Researcher: The target is a pentapeptide repeat-containing protein from Fischerella, and the sequence may be only one domain of it. What chemical problem does the site pose?

Modeller: It mixes greasy and polar surface. A helix offers Tyr53, Leu54, Leu55, Leu56 and Gly57 beside Gln49, Gln50 and Gln52. A neighbouring loop runs from Ile29 through Trp30, Ile31 and Asn32 to Ala33, Leu34 and Val35. A binder has to cover the nonpolar patches without stranding polar groups. Every structure and outcome we discuss is computed; none has been measured.

Researcher: The two chains are numbered sequentially, not by an antibody scheme.
Target sequence: MDADLIFANFTGADITKADLRGATLNETIWINALVNKCEFGEGIGLSNQQRQYLLLGGVIFSSSKLD
The binder is a nanobody, and it is the first current lead.
Starting binder sequence: QVQLVESGGGLVQAGGSLRLSCAASGNLSNVYAYGWYRQTPGSQRELVATIQNLDKNDAGNTNYVDSVKGRFTISGDNAKNTVYLQMSSLKPEDTAVYYCNLAKVDLVGREPYFYWGQGTQVTVSS

In silico complex, binder last:
Amino acid sequence: MDADLIFANFTGADITKADLRGATLNETIWINALVNKCEFGEGIGLSNQQRQYLLLGGVIFSSSKLD
Amino acid sequence: QVQLVESGGGLVQAGGSLRLSCAASGNLSNVYAYGWYRQTPGSQRELVATIQNLDKNDAGNTNYVDSVKGRFTISGDNAKNTVYLQMSSLKPEDTAVYYCNLAKVDLVGREPYFYWGQGTQVTVSS
Repeated sequence: MDADLIFANFTGADITKADLRGATLNETIWINALVNKCEFGEGIGLSNQQRQYLLLGGVIFSSSKLD
Repeated sequence: QVQLVESGGGLVQAGGSLRLSCAASGNLSNVYAYGWYRQTPGSQRELVATIQNLDKNDAGNTNYVDSVKGRFTISGDNAKNTVYLQMSSLKPEDTAVYYCNLAKVDLVGREPYFYWGQGTQVTVSS
């Protein structure tokens, strides 16, 4: 079951090790979010800047390469 | 407003070790995380390792790409605003330009800012 998290605001949230694979993440906010070892899969709806930010925060994507 | 300077690259034989340094200066308020990336000609930059808190090391949330786990260690020295990458058991496929990267939080604009170093070449001969 894939979550619809469009417009979700994770500012300062601690979701360490959460599994968000398949979630829709358009327009999400991640300021100072604790995301270490979260599984995001493809990161559906994230911008390239959001992906880079979340990668540095320890998020696991299907690919570690930058566009 | 932030400057990152990498050093410590060079030529090393397979099985050898190198320690990379990334010294950060400038306005370092609201830093979210540091990372080491690497790039070979004709390819995109690849994440190598990340660290969020320079004075906690393992407790500062470190992460590694699978191909370097057990061989590379990211660490920090908060007093020097410096991030390190200790590379051991080096393989020819680790040959790349290594870049330090830093993300800062923009609390007003909601967008992160990124800063990159100039890169340091690591060449591993067989």

Researcher: Take CDR2 first. Tell me whether Gln52→Tyr affects how the binder binds the target.

Modeller: It seems to: predicted binding weakens by a large margin, so the lead stays. In the lead, binder Gln52 packs on target Gly57. For the Tyr52 mutant the model settles on no reliable placement, so there are no new contacts to read. Tyrosine's greater bulk may be hard to fit here.

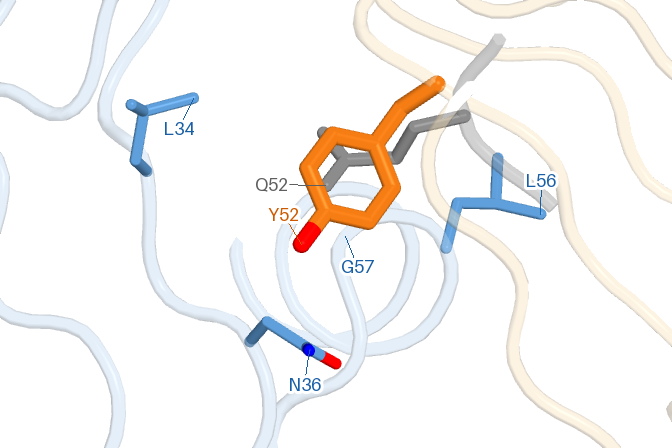
Close-up of binder Gln52→Tyr, with the old side chain in gray, the new one in orange and target residues Leu34, Asn36, Leu56 and Gly57 in blue. Each close-up shows one of several predicted models, with close polar atoms joined by dashes; only those that persist from model to model count as bonds in the text.

Researcher: Relative to the current lead, is the Thr50→Ser mutant, also in CDR2, a tighter or a looser binder?

Modeller: Neither; predicted affinity matches the lead, which is kept. Thr50 packs on target Leu56. Ser50 still does, and its side chain adds a hydrogen bond to that residue's backbone, as does binder Gln52. Serine is close to threonine in size and polarity, which probably explains the small effect. The extra hydrogen bonds bring no visible gain.

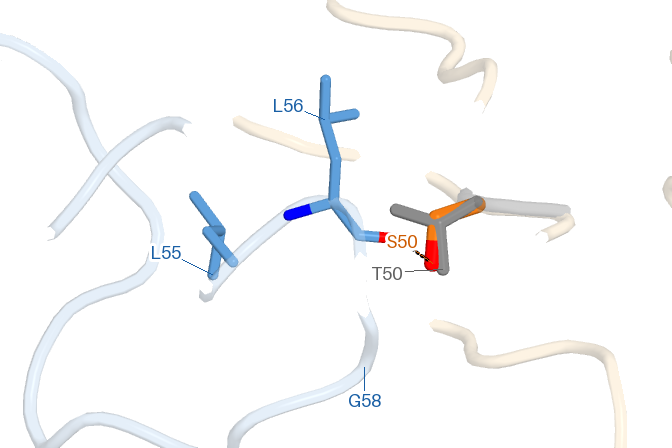
Close-up of binder Thr50→Ser with target residues Leu55, Leu56 and Gly58.

Researcher: In CDR1, does Ala33→Thr weaken binding?

Modeller: Yes, it does, and the predicted loss is large. The lead keeps Ala33, whose small nonpolar side chain packs on target Leu56. With Thr33 the model finds no dependable pose. Threonine is both larger and more polar, so it may suit the space beside a leucine poorly.

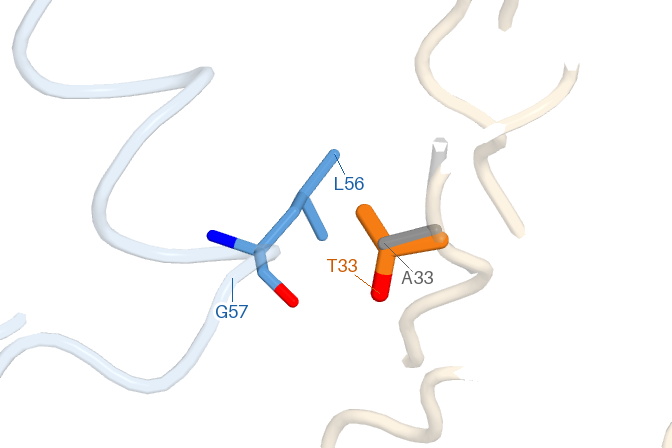
Close-up of binder Ala33→Thr, the mutant laid onto the earlier design's pose, with target residues Leu56 and Gly57.

Researcher: Next, CDR3. I want to know whether Asn101→Leu improves the affinity.

Modeller: No, predicted affinity drops, and the swap is not kept. Asn101 hydrogen-bonds to target Gln52. Leu101 packs on that glutamine and on Leu56 instead, since its side chain cannot hydrogen-bond. Nearby, binder Tyr32 gains packing on Leu56 but loses its contact with target Asn32 and its hydrogen bond to the backbone of Ala33. Binder Tyr37 also leaves Leu56. The lost polar contacts may outweigh the added greasy ones.

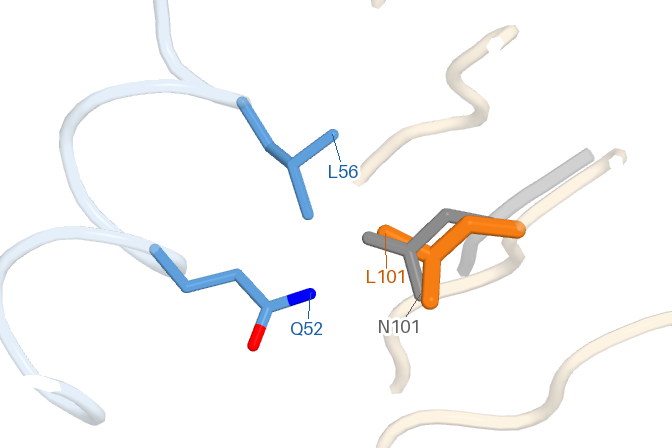
Close-up of binder Asn101→Leu with target residues Gln52 and Leu56.

Researcher: Further along CDR3, tell me whether Leu107→Tyr affects binding.

Modeller: It seems to: binding is predicted to weaken, and Leu107 stays. That leucine makes only slight contact with target Ile31 and Asn32, and Tyr107 holds no lasting contact at all. Elsewhere, binder Gln44 loses its hydrogen bond to the backbone of Leu66 and Arg110 loses its packing on Ile31, while Glu111 gains a hydrogen bond to Ser47. The larger, more polar ring evidently finds no partner here, though the contacts don't show whether that causes the loss.

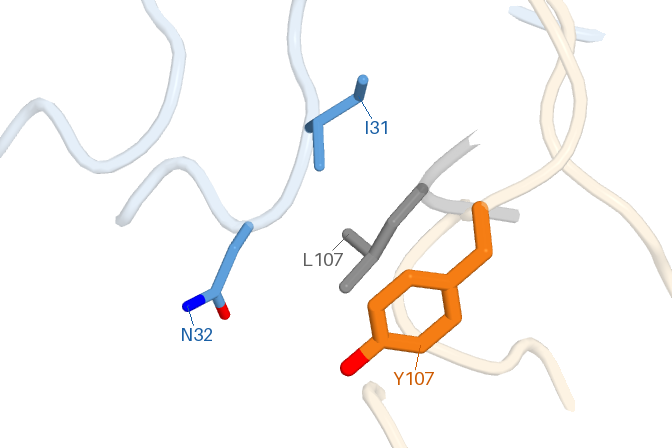
Close-up of binder Leu107→Tyr with target residues Ile31 and Asn32.

Researcher: Relative to the current lead, is the Val105→Pro mutant in CDR3 tighter or looser?

Modeller: Tighter, by prediction, and Pro105 is carried forward in the new lead. The contacts don't explain it. Val105 packs on target Ile31 and Tyr53, and Pro105 packs on the same pair. Binder Glu111 gains a hydrogen bond to Ser47, but Tyr37, Gln44 and Arg45 all lose contacts with Leu66. What can be said is that another compact, nonpolar residue keeps the local packing.

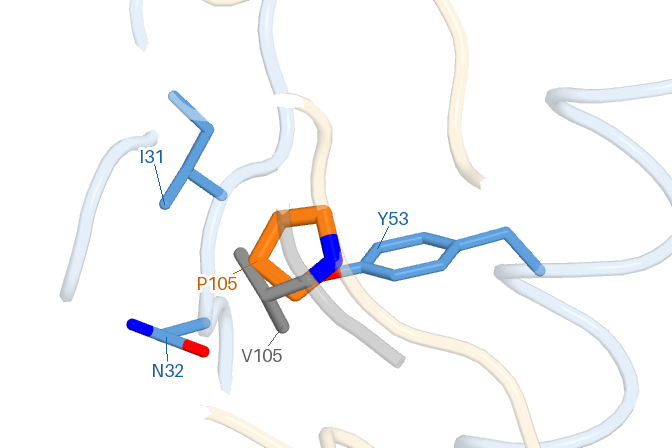
Close-up of binder Val105→Pro with target residues Ile31, Asn32 and Tyr53.

Researcher: Back to CDR2, on the Pro105 lead. Does Thr50→Phe weaken binding?

Modeller: Yes, by a large predicted margin, so Thr50 remains. It packs on target Leu56, and the model reaches no trustworthy pose for Phe50. Serine, close to threonine in size, was tolerated here in the earlier lead, so the likely trouble is phenylalanine's bulk.

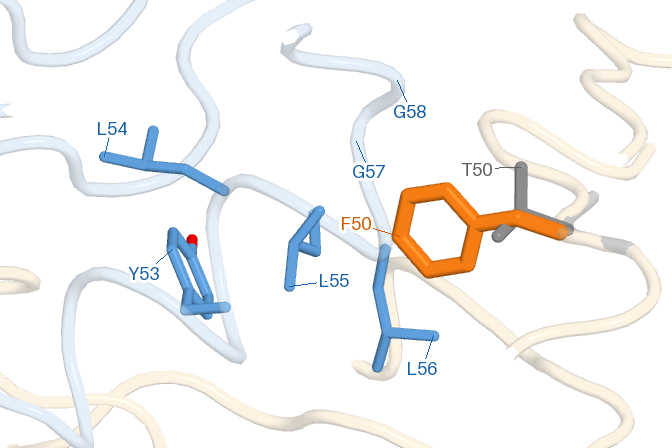
Close-up of binder Thr50→Phe, the mutant laid onto the earlier design's pose, with target residues Tyr53, Leu54, Leu55, Leu56, Gly57 and Gly58.

Researcher: Does Tyr32→His, in CDR1, improve the affinity?

Modeller: No, the model expects affinity to drop, and Tyr32 stays. Tyr32 packs on target Asn32, Tyr53 and Gly57 and hydrogen-bonds to the backbone of Ala33. His32 keeps Tyr53 and Gly57 and hydrogen-bonds to Tyr53, side chain and backbone, but gives up Asn32 and Ala33. Binder Asn30 and Gln52 pick up hydrogen bonds in that loop, while Asn63 and Phe114 lose contacts. Histidine's smaller, more polar ring may simply cover this surface less well.

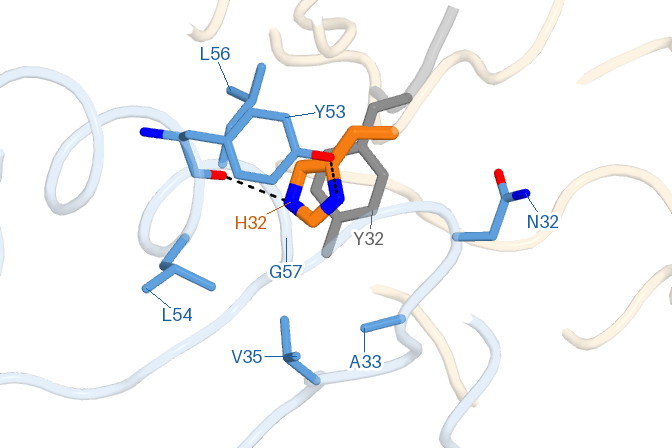
Close-up of binder Tyr32→His with target residues Asn32, Ala33, Val35, Tyr53, Leu54, Leu56 and Gly57.

Researcher: Tell me whether Glu111→Thr, in CDR3, affects binding.

Modeller: It doesn't appear to; predicted binding holds level, and the lead keeps Glu111. The glutamate hydrogen-bonds to target Ser47, whereas Thr111 has no persistent contact. That hydrogen bond therefore seems to contribute little, and neither does the glutamate's negative charge.

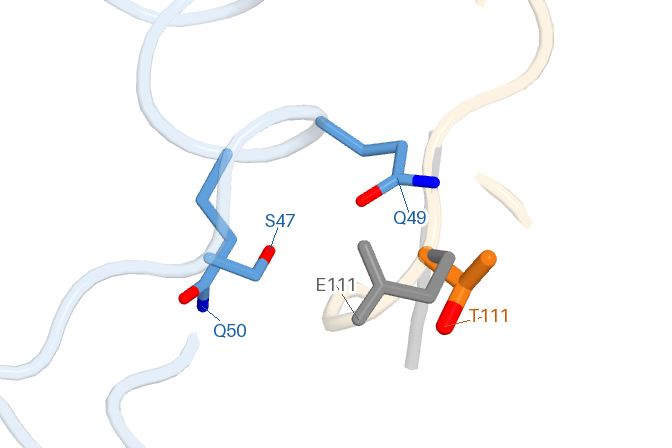
Close-up of binder Glu111→Thr with target residues Ser47, Gln49 and Gln50.

Researcher: Position 32 again: is the Tyr32→Glu mutant tighter or looser than the current lead?

Modeller: Looser, with a large predicted loss, so Tyr32 stays. Its packing on target Asn32, Tyr53 and Gly57 and its hydrogen bond to the Ala33 backbone have no readable replacement, because the model cannot place Glu32 convincingly. A charged side chain without an aromatic ring is probably a poor match for a spot where a ring packs.

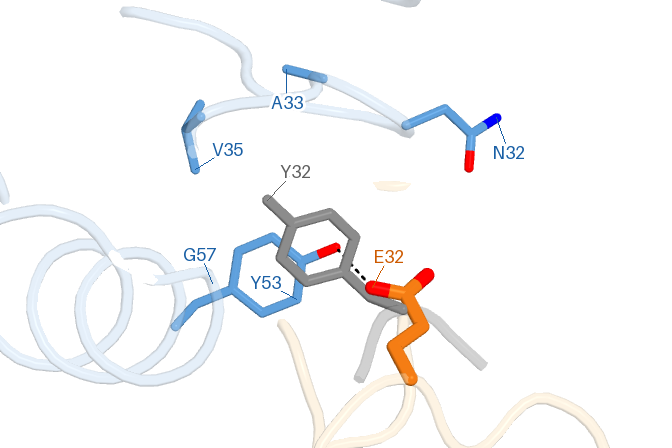
Close-up of binder Tyr32→Glu with target residues Asn32, Ala33, Val35, Tyr53 and Gly57.

Researcher: And does Tyr32→Phe weaken binding?

Modeller: No, it is predicted to strengthen it, and Phe32 joins Pro105 in the new lead. Tyrosine's hydrogen bond to the Ala33 backbone goes, as does its packing on target Asn32. Phe32 packs on Ala33, Val35, Tyr53, Leu54 and Gly57. Binder Gln52 now hydrogen-bonds to the Ala33 backbone and packs on Leu34, and Asn30 hydrogen-bonds to target Asn32. Contacts from binder Asn63, Glu111 and Phe114 are lost. The likely reason for the gain is that a fully nonpolar ring suits this largely nonpolar surface.

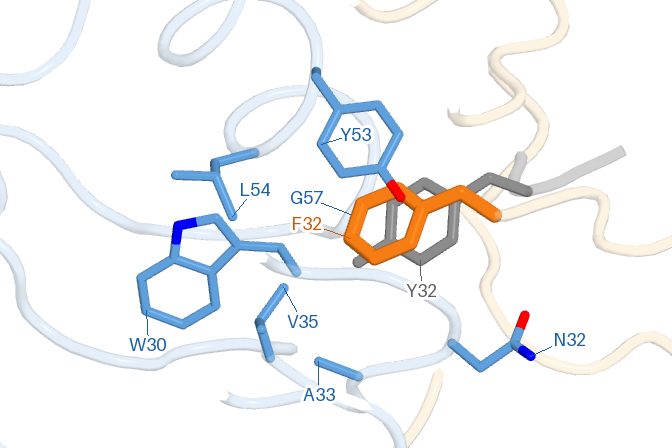
Close-up of binder Tyr32→Phe with target residues Trp30, Asn32, Ala33, Val35, Tyr53, Leu54 and Gly57.

Researcher: In CDR3, does Pro112→Phe improve the affinity?

Modeller: Yes, predicted affinity improves, and Phe112 enters the lead alongside Pro105 and Phe32. Pro112 packs on target Gln49 and Tyr53; Phe112 keeps both and adds Gln50. The hydrogen bond from binder Asn30 to target Asn32 and the packing of Ala103 on Tyr53 disappear. A larger, aromatic side chain probably covers this edge of the helix better.

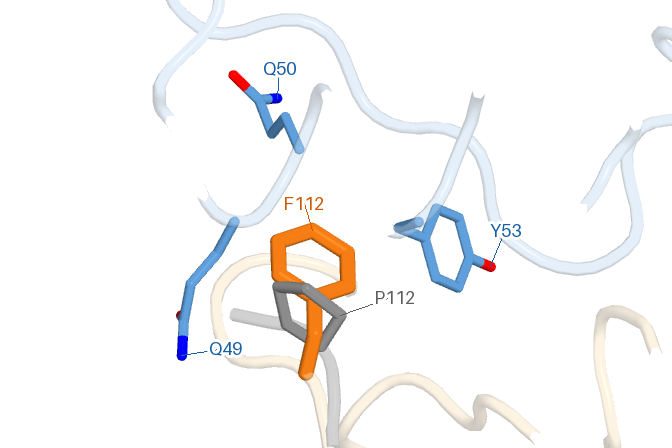
Close-up of binder Pro112→Phe with target residues Gln49, Gln50 and Tyr53.

Researcher: With that lead, tell me whether putting tyrosine back, Phe32→Tyr, affects binding.

Modeller: It seems to: predicted binding weakens, and by a lot, so Phe32 stays. Tyr32 regains target Asn32 and the hydrogen bond to the Ala33 backbone, but drops Val35 and Leu54. Binder Gln52 also loses its packing on Leu34 and its hydrogen bond to the Val35 backbone. As before, the extra polar group seems to cost more nonpolar contact than its hydrogen bond repays.

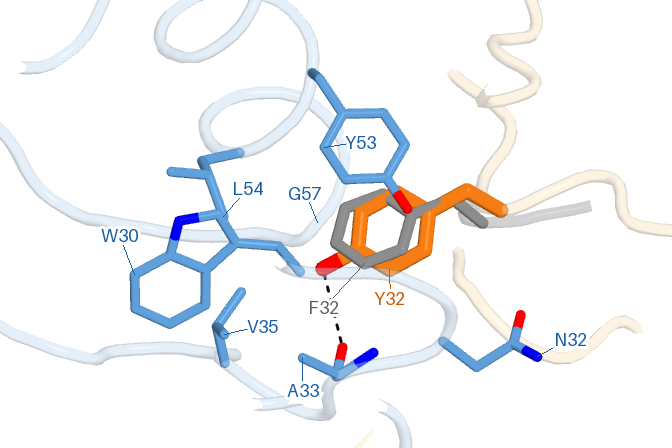
Close-up of binder Phe32→Tyr with target residues Trp30, Asn32, Ala33, Val35, Tyr53, Leu54 and Gly57.

Researcher: Is the Phe32→Ala mutant tighter or looser than the current lead?

Modeller: Looser, again with a large predicted loss; the lead is unchanged. Ala32 touches only target Tyr53, where Phe32 also reaches Ala33, Val35, Leu54 and Gly57. The whole pose shifts, and binder Ala33 comes off Leu56. Alanine is nonpolar but small, so it probably leaves too much of this surface uncovered.

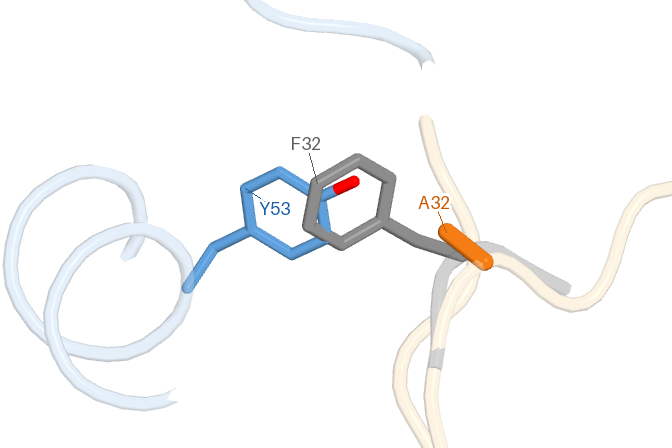
Close-up of binder Phe32→Ala, the old binder laid onto the new pose, with target residue Tyr53.

Researcher: Return to position 101. Does Asn101→Asp weaken binding?

Modeller: No, predicted binding looks unaffected, and Asn101 is retained. In this lead the asparagine only grazes target Leu56, without the hydrogen bond to Gln52 seen in the starting design. Asp101 packs on Leu56. The side chains are similar in size, and the added negative charge appears to matter little.

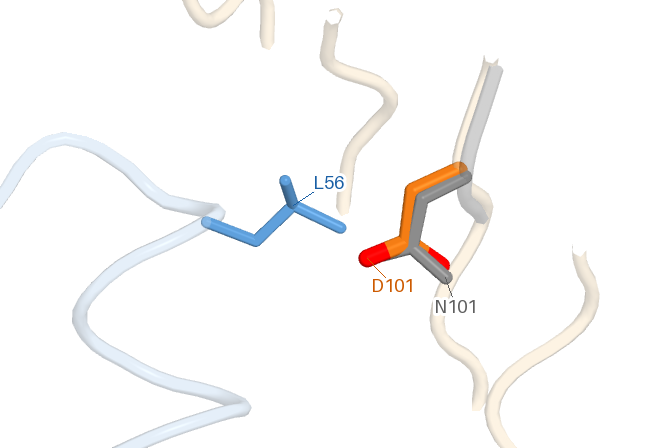
Close-up of binder Asn101→Asp with target residue Leu56.

Researcher: Does the opposite charge, Asn101→Arg, improve the affinity?

Modeller: No, predicted affinity is steady, and the lead stands. Arg101 packs on target Leu56 and hydrogen-bonds to Gln52, while binder Leu47, Asn63 and Val65 each lose a contact elsewhere. Regaining a hydrogen bond to Gln52 brings no net gain, so losing one may not be the whole story behind the weaker Leu101 mutant, which was tried in an earlier lead.

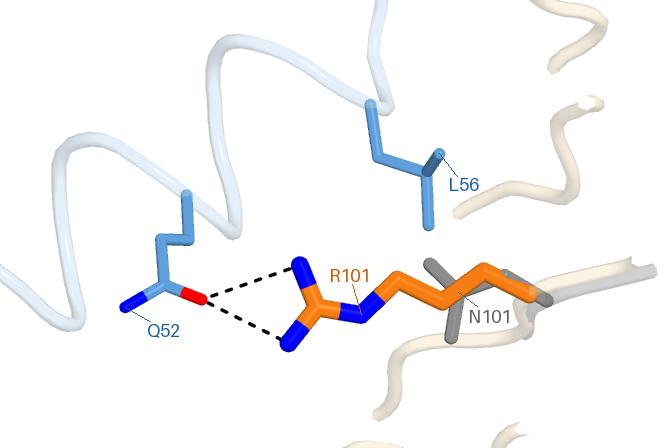
Close-up of binder Asn101→Arg with target residues Gln52 and Leu56.

Researcher: At position 112, tell me whether Phe112→Gly affects binding.

Modeller: It seems to: binding is predicted to weaken, and Phe112 stays. The phenylalanine's packing on target Gln49, Gln50 and Tyr53 vanishes, leaving a hydrogen bond from Gly112's backbone to Gln49. Binder Pro105 also comes off Tyr53, though Tyr37, Ala103 and Gly109 gain contacts. With no side chain, glycine cannot replace the lost cover.

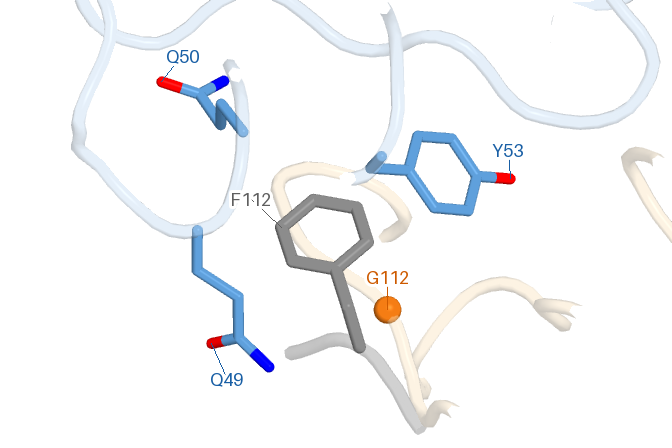
Close-up of binder Phe112→Gly with target residues Gln49, Gln50 and Tyr53.

Researcher: Is the Phe112→Leu mutant tighter or looser?

Modeller: Looser, by a large predicted margin, and Phe112 is kept. The model gives no settled pose for Leu112, so its contacts cannot be compared with the packing on target Gln49, Gln50 and Tyr53. Leucine is nonpolar but not aromatic, which hints that the ring matters. Why it fares worse than glycine is unexplained.

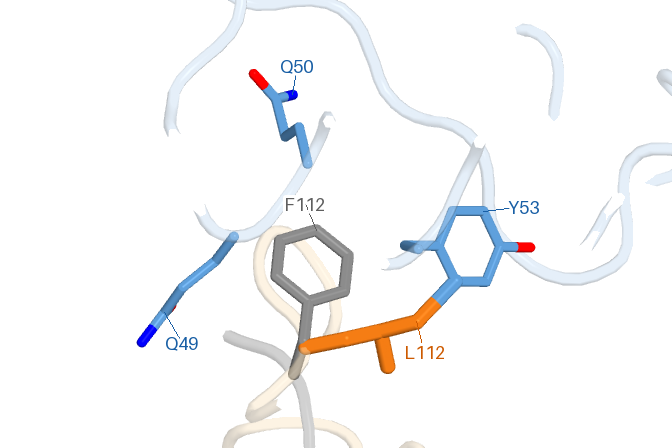
Close-up of binder Phe112→Leu with target residues Gln49, Gln50 and Tyr53.

Researcher: Does Asn53→Asp, in CDR2, weaken binding?

Modeller: Yes, it is predicted to, and Asn53 stays. Neither residue holds a stable contact with the target, and the one listed change is a gain, binder Tyr37 packing on Leu56. The contacts don't explain the loss. The swap does add a negative charge, but nothing shows how that would act.

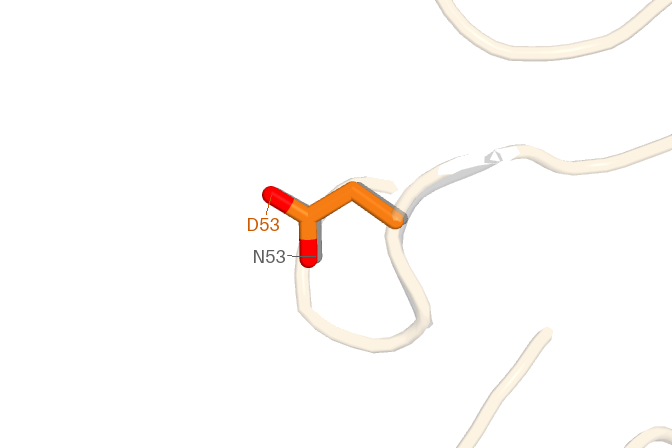
Close-up of binder Asn53→Asp, with no target residue close enough to be drawn.

Researcher: Which design stands as the overall best?

Modeller: The one carrying Val105→Pro + Tyr32→Phe + Pro112→Phe, with a large predicted improvement over the start.
Final binder sequence: QVQLVESGGGLVQAGGSLRLSCAASGNLSNVFAYGWYRQTPGSQRELVATIQNLDKNDAGNTNYVDSVKGRFTISGDNAKNTVYLQMSSLKPEDTAVYYCNLAKPDLVGREFYFYWGQGTQVTVSS

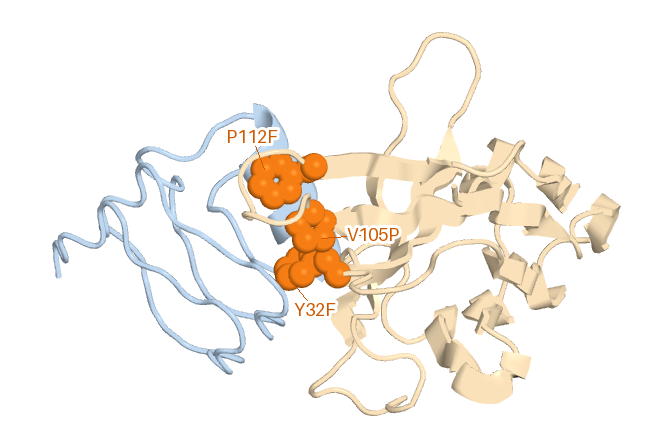
The whole final complex, target in pale blue and binder in pale orange, with the side chains that differ from the start shown as orange spheres.

Researcher: So what does this target want from a binder?

Modeller: The predictions favor a large, nonpolar aromatic at binder position 32, against target Ala33, Val35, Tyr53, Leu54 and Gly57. Phenylalanine beats tyrosine in both leads where they are compared; histidine, glutamate and alanine also fall short. Position 112 favors phenylalanine over proline, glycine and leucine, beside Gln49, Gln50 and Tyr53.

Near Leu56, keep things small: alanine at 33, where threonine fails, and threonine or serine at 50, where phenylalanine fails. Keep Gln52, which in the final model hydrogen-bonds to the backbones of Ala33 and Val35; tyrosine there is predicted to be costly. Proline at 105 is favored over valine, for reasons the contacts leave open.

Position 101 accepts asparagine, aspartate or arginine, but leucine looks unfavorable. Leu107 and Asn53 are better left alone than changed to tyrosine and aspartate, respectively, while position 111 tolerates threonine. The final model also pairs binder Arg110 with target Glu27 in a salt bridge, though no swap tests it. Above all, avoid bulk beside Leu56, and don't assume an added hydrogen bond pays for lost nonpolar cover.